User: The target is a glutaredoxin domain-containing protein from Chloroflexota: MKVREKLVLYTHPNCDYSPMKKNELDNDGIDYDEIDLSLLPQYWVEIEKICKGGRITPILINLDGSPEIGYQGIGSDFS
The starting binder is a nanobody: QVQLQESGGGLVQAGGSLRLSCAASGRTDSLLTMGWFRQAPGKEREFVAAVDLYLRSSYNADSVKGRFTISRDNAKNTVSLQMNSLKPEDTAVYYCAASTSIFYSEESFEYWGQGTQVTVSS

Modelled complex:
């Protein structure tokens, strides 16, 4: 069952891996909603659920709700 | 902890319009998503529309795409469903729902209103 219409990418401007993940998705022609956590800090609560209390970016949420943490397994920690 | 109150239901002729509203009260700071579901007699409850409360993204079920518009009102934690070009098959109890997640599936919604009846006559 689909739980989102589009992929969701959580980013932060102080995260160097966030633009790298964006470029990967853009180059693959993948449509997604970006949530910039510096502009929409309300969404940190979702990240904390995924990261068991941690605050890591980027995070990609697939259409089935499964998370992909980091860019090639590497992210920035804002905890 | 969160209470949802629907309003705006009623009887309308086919081709007409209605606007539903839903106000969330209580501990609403953690809510991220609000939406509408509906249930016609003898049928399973089905998704109608949802909106992210802070992100501007929204989603409509295919059956109402182009006819229904969900929006976040100026008031925090209030959403509306504008229903145009109504058909008899839109007749149902419409439920407001709210979630602390970004997901639009029925099981992701933790809070539910009591429902408001919409009846579309031919």
């Amino acid at each position: 069952m689909k739980v989102r219409e589009k992929l969701v990418l959580y980013t932060h401007p102080n995260c160097d891996y966030s633009p790298m993940k964006k470029n990967e998705l853009d180059n693959d022609g993948i449509d997604y909603d970006e949530i910039d956590l510096s502009l929409l800090p309300q969404y940190w609560v979702e990240i904390e659920k995924i990261c068991k209390g941690g605050r890591i970016t980027p995070i990609l949420i697939n259409l089935d709700g499964s998370p992909e943490i980091g860019y090639q397994g590497i992210g920035s920690d804002f905890s | 902890q969160v209470q949802l109150q629907e309003s705006g239901g009623g009887l309308v002729q086919a081709g007409g319009s209605l606007r539903l509203s839903c106000a969330a009260s209580g501990r609403t700071d953690s809510l991220l998503t609000m939406g509408w579901f509906r249930q016609a007699p003898g049928k399973e409850r089905e998704f109608v529309a949802a909106v992210d409360l802070y992100l501007r993204s929204s989603y409509n079920a295919d059956s109402v795409k182009g006819r229904f518009t969900i929006s976040r009102d100026n008031a925090k934690n209030t959403v509306s469903l504008q229903m145009n070009s109504l058909k008899p098959e839109d007749t149902a109890v419409y439920y407001c729902a709210a979630s602390t997640s970004i997901f639009y599936s029925e099981e992701s919604f933790e809070y539910w209103g009591q429902g408001t009846q919409v009846t579309v006559s031919s």
How does it sit?

Model: All structures and outcomes here are computed, not measured, and numbering runs sequentially along each chain. The binder's L32 and Y54 rest on a target helix around Q42 and Y43, while its D52 forms a salt bridge with target R4. From CDR3, T100 hydrogen-bonds to target K49, I102 and F103 meet a largely hydrophobic patch, and Y104 lies along target V3 and R4.

User: Binder I102 contacts target R4, V8, Y43 and I61, and F103 contacts target V3, R4, I61 and G65. How would you characterise the impact of I102Y/F103K on the bound state?

Model: It is predicted to be greatly destabilised, with no reliable pose. A bulky ring and a charge may both suit this greasy patch poorly.

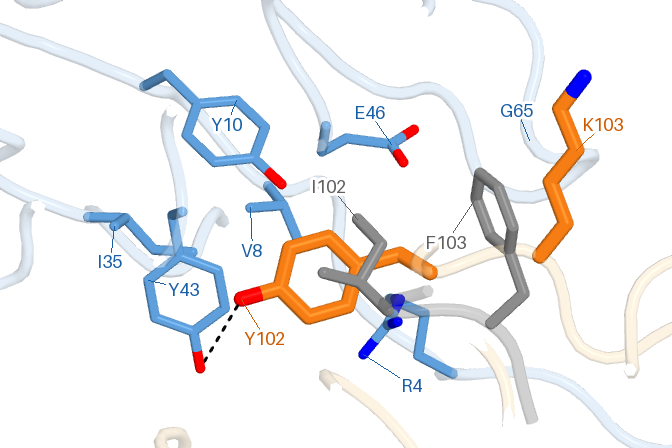
I102Y/F103K near target R4, V8 and Y43, with old side chains gray, new ones orange and target residues blue. Only one of the repeated predictions is pictured each time, with dashes for its possible hydrogen bonds; the discussion ignores those that don't recur across predictions.

User: Binder Y54 touches target Q42 and Y43, T100 bonds to target K49, and R56 has no steady partner. How would binding shift with Y54F/R56E/T100S?

Model: The models suggest it would hardly shift. F54 keeps the ring contacts and S100 the hydrogen bonds, probably because the essential chemistry survives. E56 stays free.

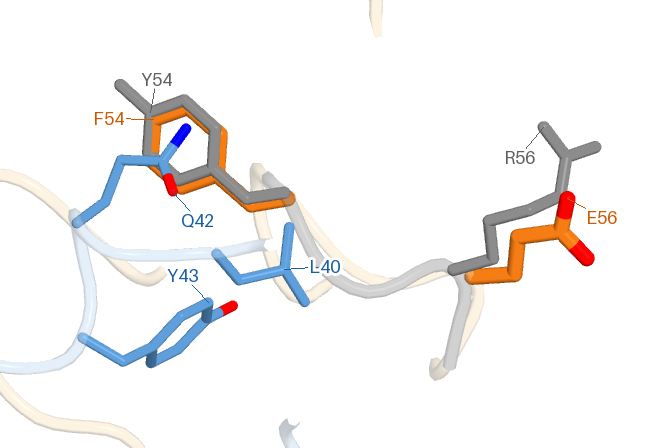
Y54F/R56E, with target L40, Q42 and Y43.

User: Binder D52 pairs with target R4 but sits near acidic target D33, and Y59 touches target E5. D52S/Y59N: good idea or bad?

Model: Bad in the predictions; binding drops and the pose is uncertain. Losing the salt bridge could explain it, as could losing the ring.

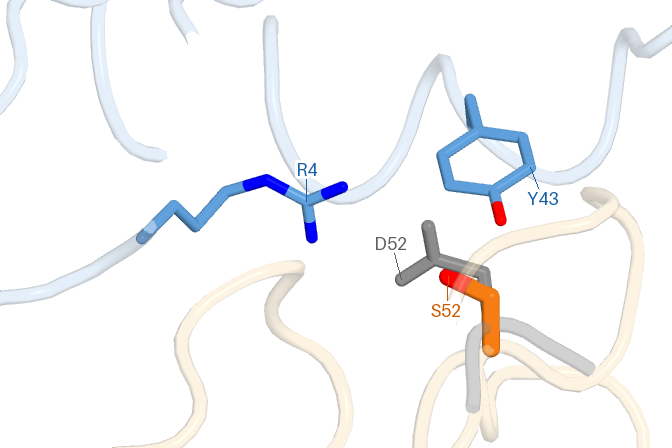
D52S, with target R4 and Y43.

User: For Y54F alone, at the ring against target Q42 and Y43, which way does binding go?

Model: There is no predicted change to speak of. Both contacts remain, so the hydroxyl seems dispensable.

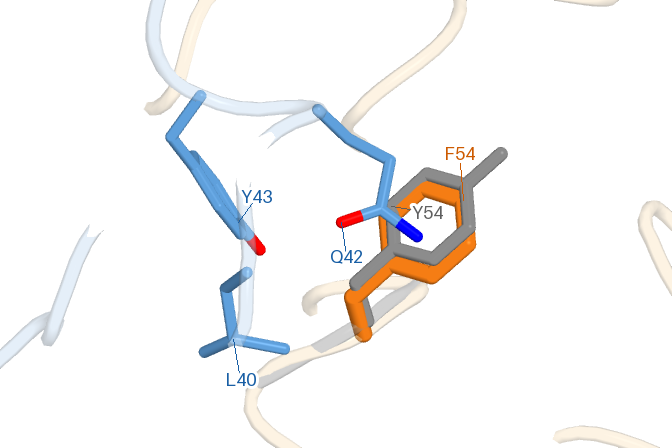
Y54F, with target L40, Q42 and Y43.

User: Binder D52 holds target R4, S101 grazes target E46 and K49, and F103 covers the patch by target V3. In what direction, if any, would D52I/S101Q/F103I move binding?

Model: Sharply downward in the models, leaving no credible pose. Removing the salt bridge is again a suspect, but the three replacements cannot be separated.

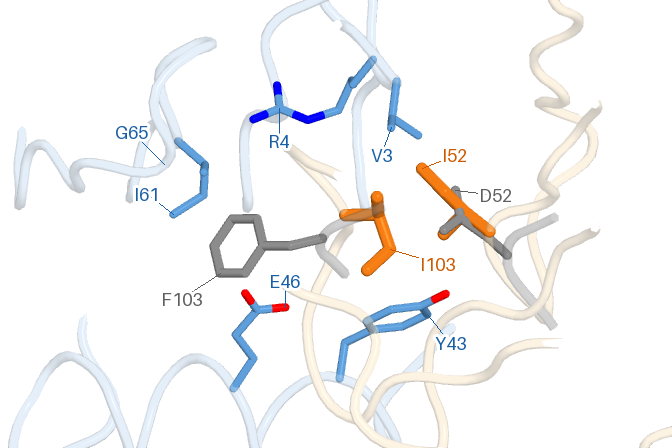
F103I/D52I, with target V3, R4 and I61.

User: Would F103I alone, replacing the ring on target V3, R4, I61 and G65, be a gain or a loss?

Model: A predicted gain, and this variant becomes the incumbent. I103 touches only target V3 and G65, but binder S101 and the I102 backbone now hydrogen-bond to target E46, and I102 reaches target Y10. The smaller side chain may let the loop settle closer.

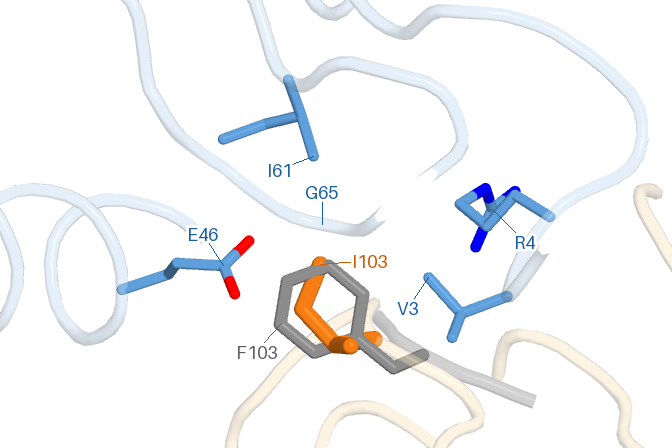
F103I, with target V3, E46 and G65.

User: Binder S58 has no steady partner, T100 bonds to target K49, and I103 touches target V3 and G65. What does S58T/T100D/I103F do to the bound state?

Model: Its computed stability is about unaltered. The E46 bonds and Y10 contact vanish, while D100 forms a salt bridge with target K49 and binder L55 gains contacts. These effects may cancel.

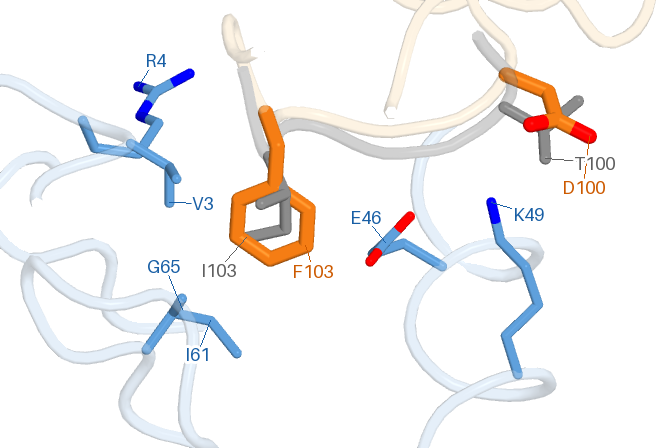
I103F/T100D, with target V3, E46 and K49.

User: Binder L32 and Y54 both lean on target Q42 and Y43, and L32 also on V45. How would binding shift with L32M/Y54M?

Model: It is expected to weaken greatly, and no dependable pose emerges. Flexible methionines may fit the helix less snugly than a leucine and a ring.

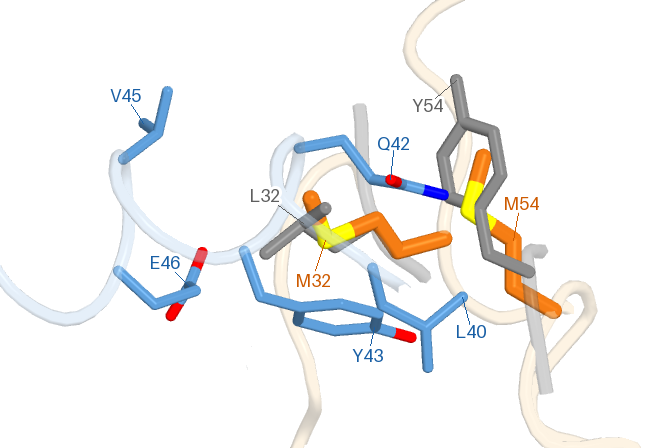
L32M/Y54M, with target Q42, Y43 and V45.

User: Beside L32 on that helix, binder S30 brushes target V45, while S57 brushes target R4 and D33. Is S30W/L32K/S57K a good idea?

Model: No, predicted binding drops. The pose shifts, K32 retains only target Y43, and W30 adds little. K57 pairs with target D33 but approaches the like charge of target K6. The weakened helix contact may contribute.

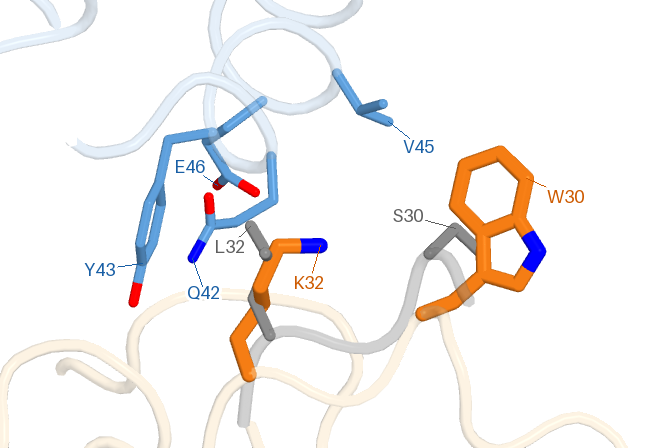
L32K/S30W, with target Q42, Y43 and V45.

User: Binder I102 nestles among target R4, V8, Y10, Y43, E46 and I61, and S105 skims target V3. Indicate the direction for I102Y/S105A.

Model: Downward: modelled binding deteriorates badly, with no trustworthy pose. Both tyrosine variants fare this way, suggesting a pocket too tight for the ring, though neither isolates it.

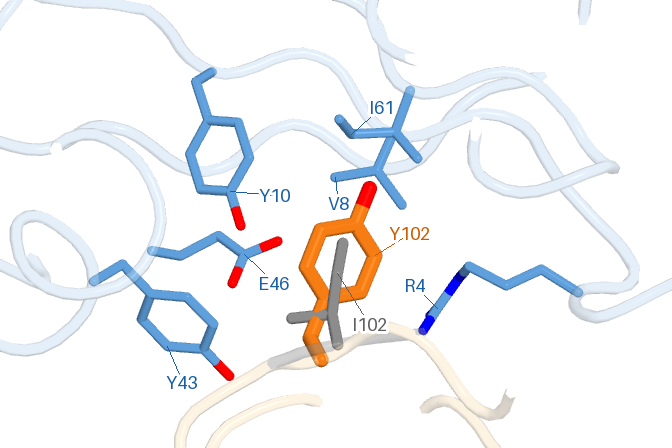
I102Y, with target V8, Y10, Y43 and I61.

User: Binder L32 sits on the helix, Y59 on target E5, and Y104 on target V3 and R4, hydrogen-bonding to the latter. Where would L32A/Y59F/Y104L move binding?

Model: Far downward, by prediction, and the pose is unresolved. Trimming three contact residues together probably removes too much support.

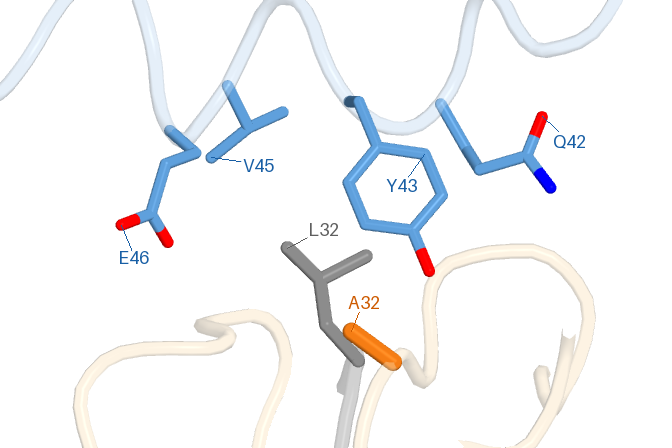
L32A, with target Q42, Y43 and V45.

User: Binder I103 touches target V3 and G65. Is I103M a gain or a loss?

Model: Neither, in the models. M103 keeps both contacts, though binder I102 loses target Y10. Either aliphatic shape seems acceptable.

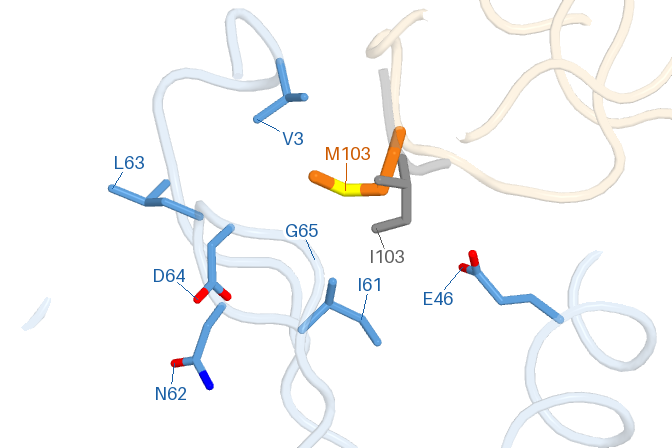
I103M, with target V3, I61 and G65.

User: Binder S57 barely reaches target R4 and D33, and I102 fills the pocket by target V8. How does S57Y/I102E affect the bound state?

Model: It is predicted to be severely destabilised, without a convincing pose. Burying a carboxylate near target E46 is probably costly, and Y57 may contribute too.

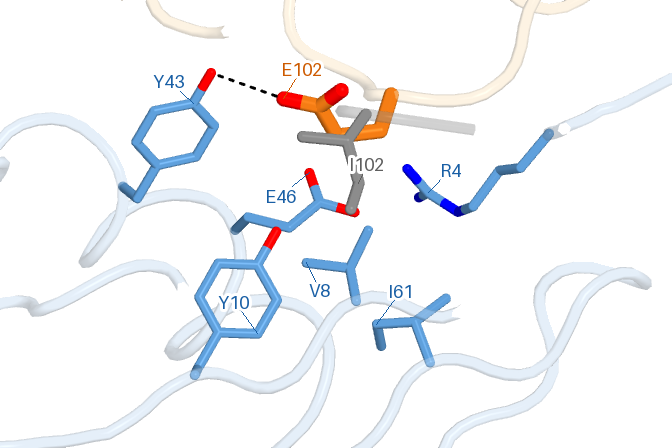
I102E, with target V8, Y43, E46 and I61.

User: Binder L55 rests on target I35 and Y43. How would binding shift with L55I/I102V, which also changes that pocket residue?

Model: It is expected to strengthen, making this the incumbent. I55 keeps only target I35, and V102 keeps its backbone bonds but touches fewer residues. Binder I103 gains target I61, and framework K65 forms a salt bridge with target E5. A subtle reseating may be responsible.

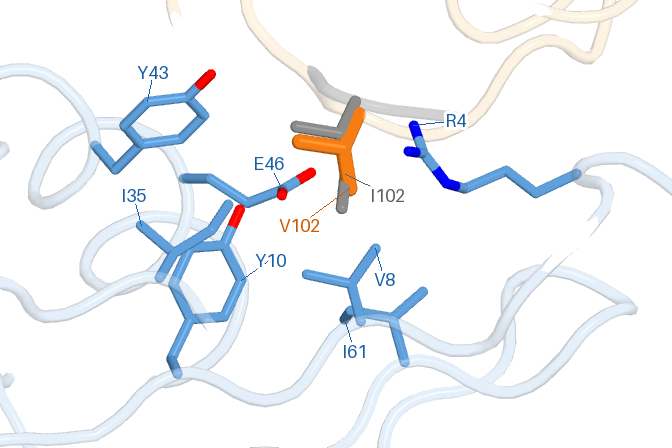
I102V, with target V8, Y43 and I61.

User: Binder V102 lies against target V8, Y43 and I61, and S108 has no steady contact. V102I/S108N: good or bad?

Model: Bad; computed affinity falls. I102 regains side-chain contact with target R4 and Y10, binder I103 loses target I61, and N108 stays free. The contacts offer no clear explanation.

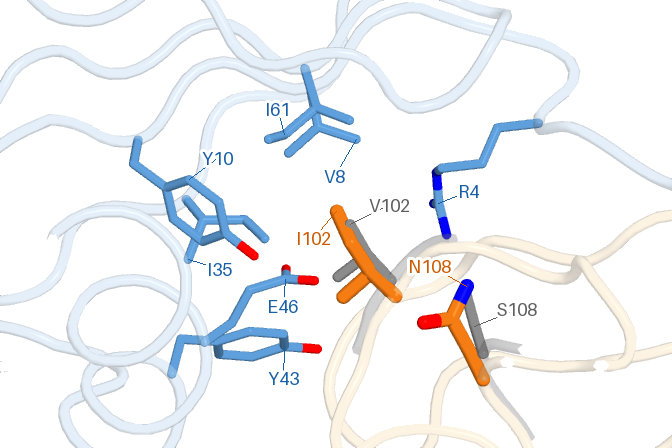
V102I/S108N, with target V8, Y10 and I61.

User: Binder T33 and R56 lack steady partners, and V102 occupies the pocket. Which way does T33S/R56E/V102I go?

Model: Upward: predicted binding improves, and this becomes the incumbent. The pocket contacts change just as in the previous variant, so they cannot explain the difference. Binder Y59 gains target V3 and E56 grazes target D33, but no single replacement earns the credit.

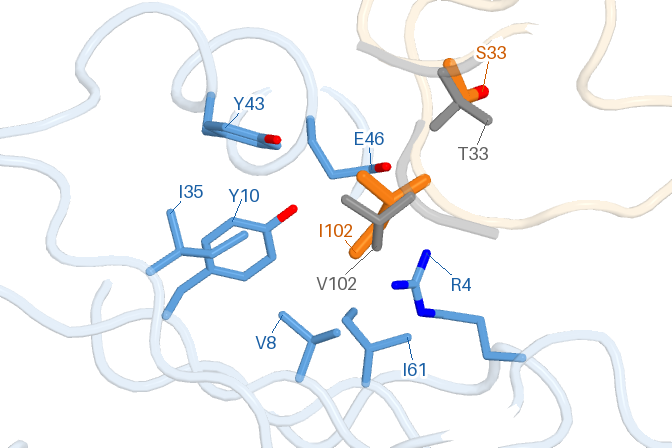
V102I/T33S, with target V8, Y10 and I61.

User: Binder L32 spans target Q42, Y43 and V45, and Y104 grips target V3 and R4. Where would L32I/Y104G move binding?

Model: Steeply downward in the models. I32 touches only target Y43, and G104 has just a backbone bond to target V3. Binder S57 loses a bond to target R4, and Y59 leaves target K2 and E5. Two anchors probably loosen together.

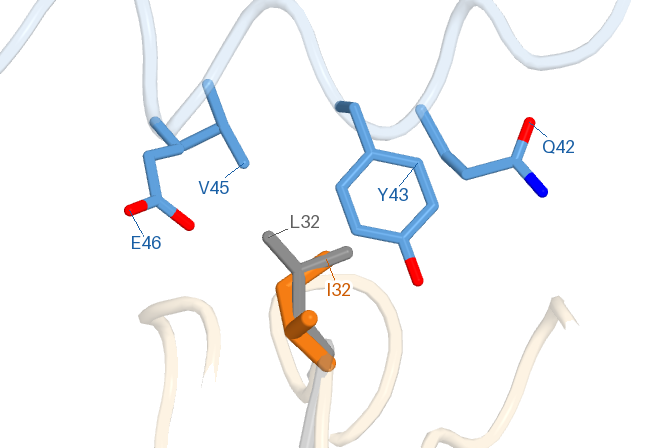
L32I, with target Q42, Y43 and V45.

User: Binder S30 skims target V45, and S108 has no steady partner. Would S30D/S108N be a gain or a loss?

Model: A predicted gain, giving a new incumbent. Neither residue finds a new partner, although binder I103 recovers target I61. Any benefit is presumably indirect.

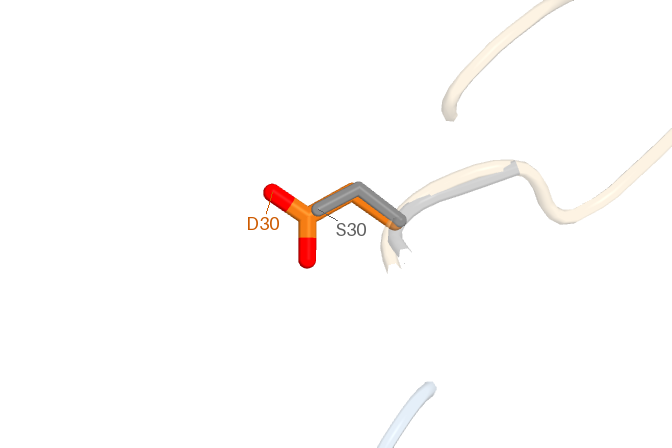
S30D, with no target residue close enough to be drawn.

User: Which design is best overall?

Model: That incumbent, predicted to bind far better than the start, with a confidently modelled interface. It carries S30D/T33S/L55I/R56E/F103I/S108N: QVQLQESGGGLVQAGGSLRLSCAASGRTDDLLSMGWFRQAPGKEREFVAAVDLYIESSYNADSVKGRFTISRDNAKNTVSLQMNSLKPEDTAVYYCAASTSIIYSEENFEYWGQGTQVTVSS

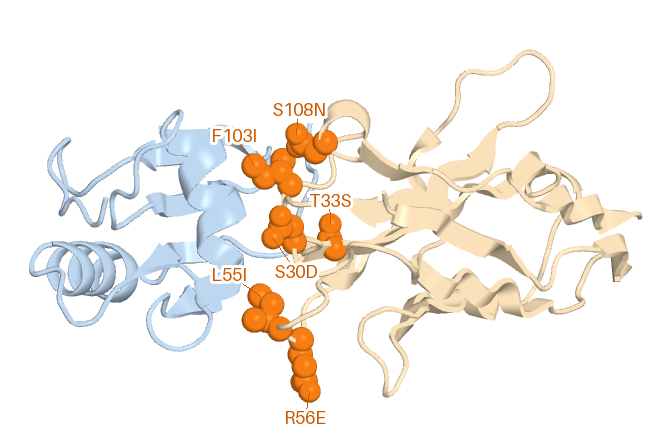
The final complex, with the target pale blue, the binder pale orange and side chains that differ from the start as orange spheres.

User: What does this target want from a binder?

Model: The predictions favor isoleucine or valine at binder position 102, among target V8, Y10 and Y43, with isoleucine or methionine at 103. Binder S101 and the 102 backbone bond to target E46, and position 100 offers a polar partner to target K49. The helix around target Y43 suits leucine at binder 32 and an aromatic ring at 54, with isoleucine at 55 on target I35. The target's stretch from K2 to E5 is held by binder D52, S57, Y59, K65 and Y104.

The predictions argue against a ring or charge at 102, and against giving up L32, D52 or Y104, though each of those warnings comes from variants with several replacements.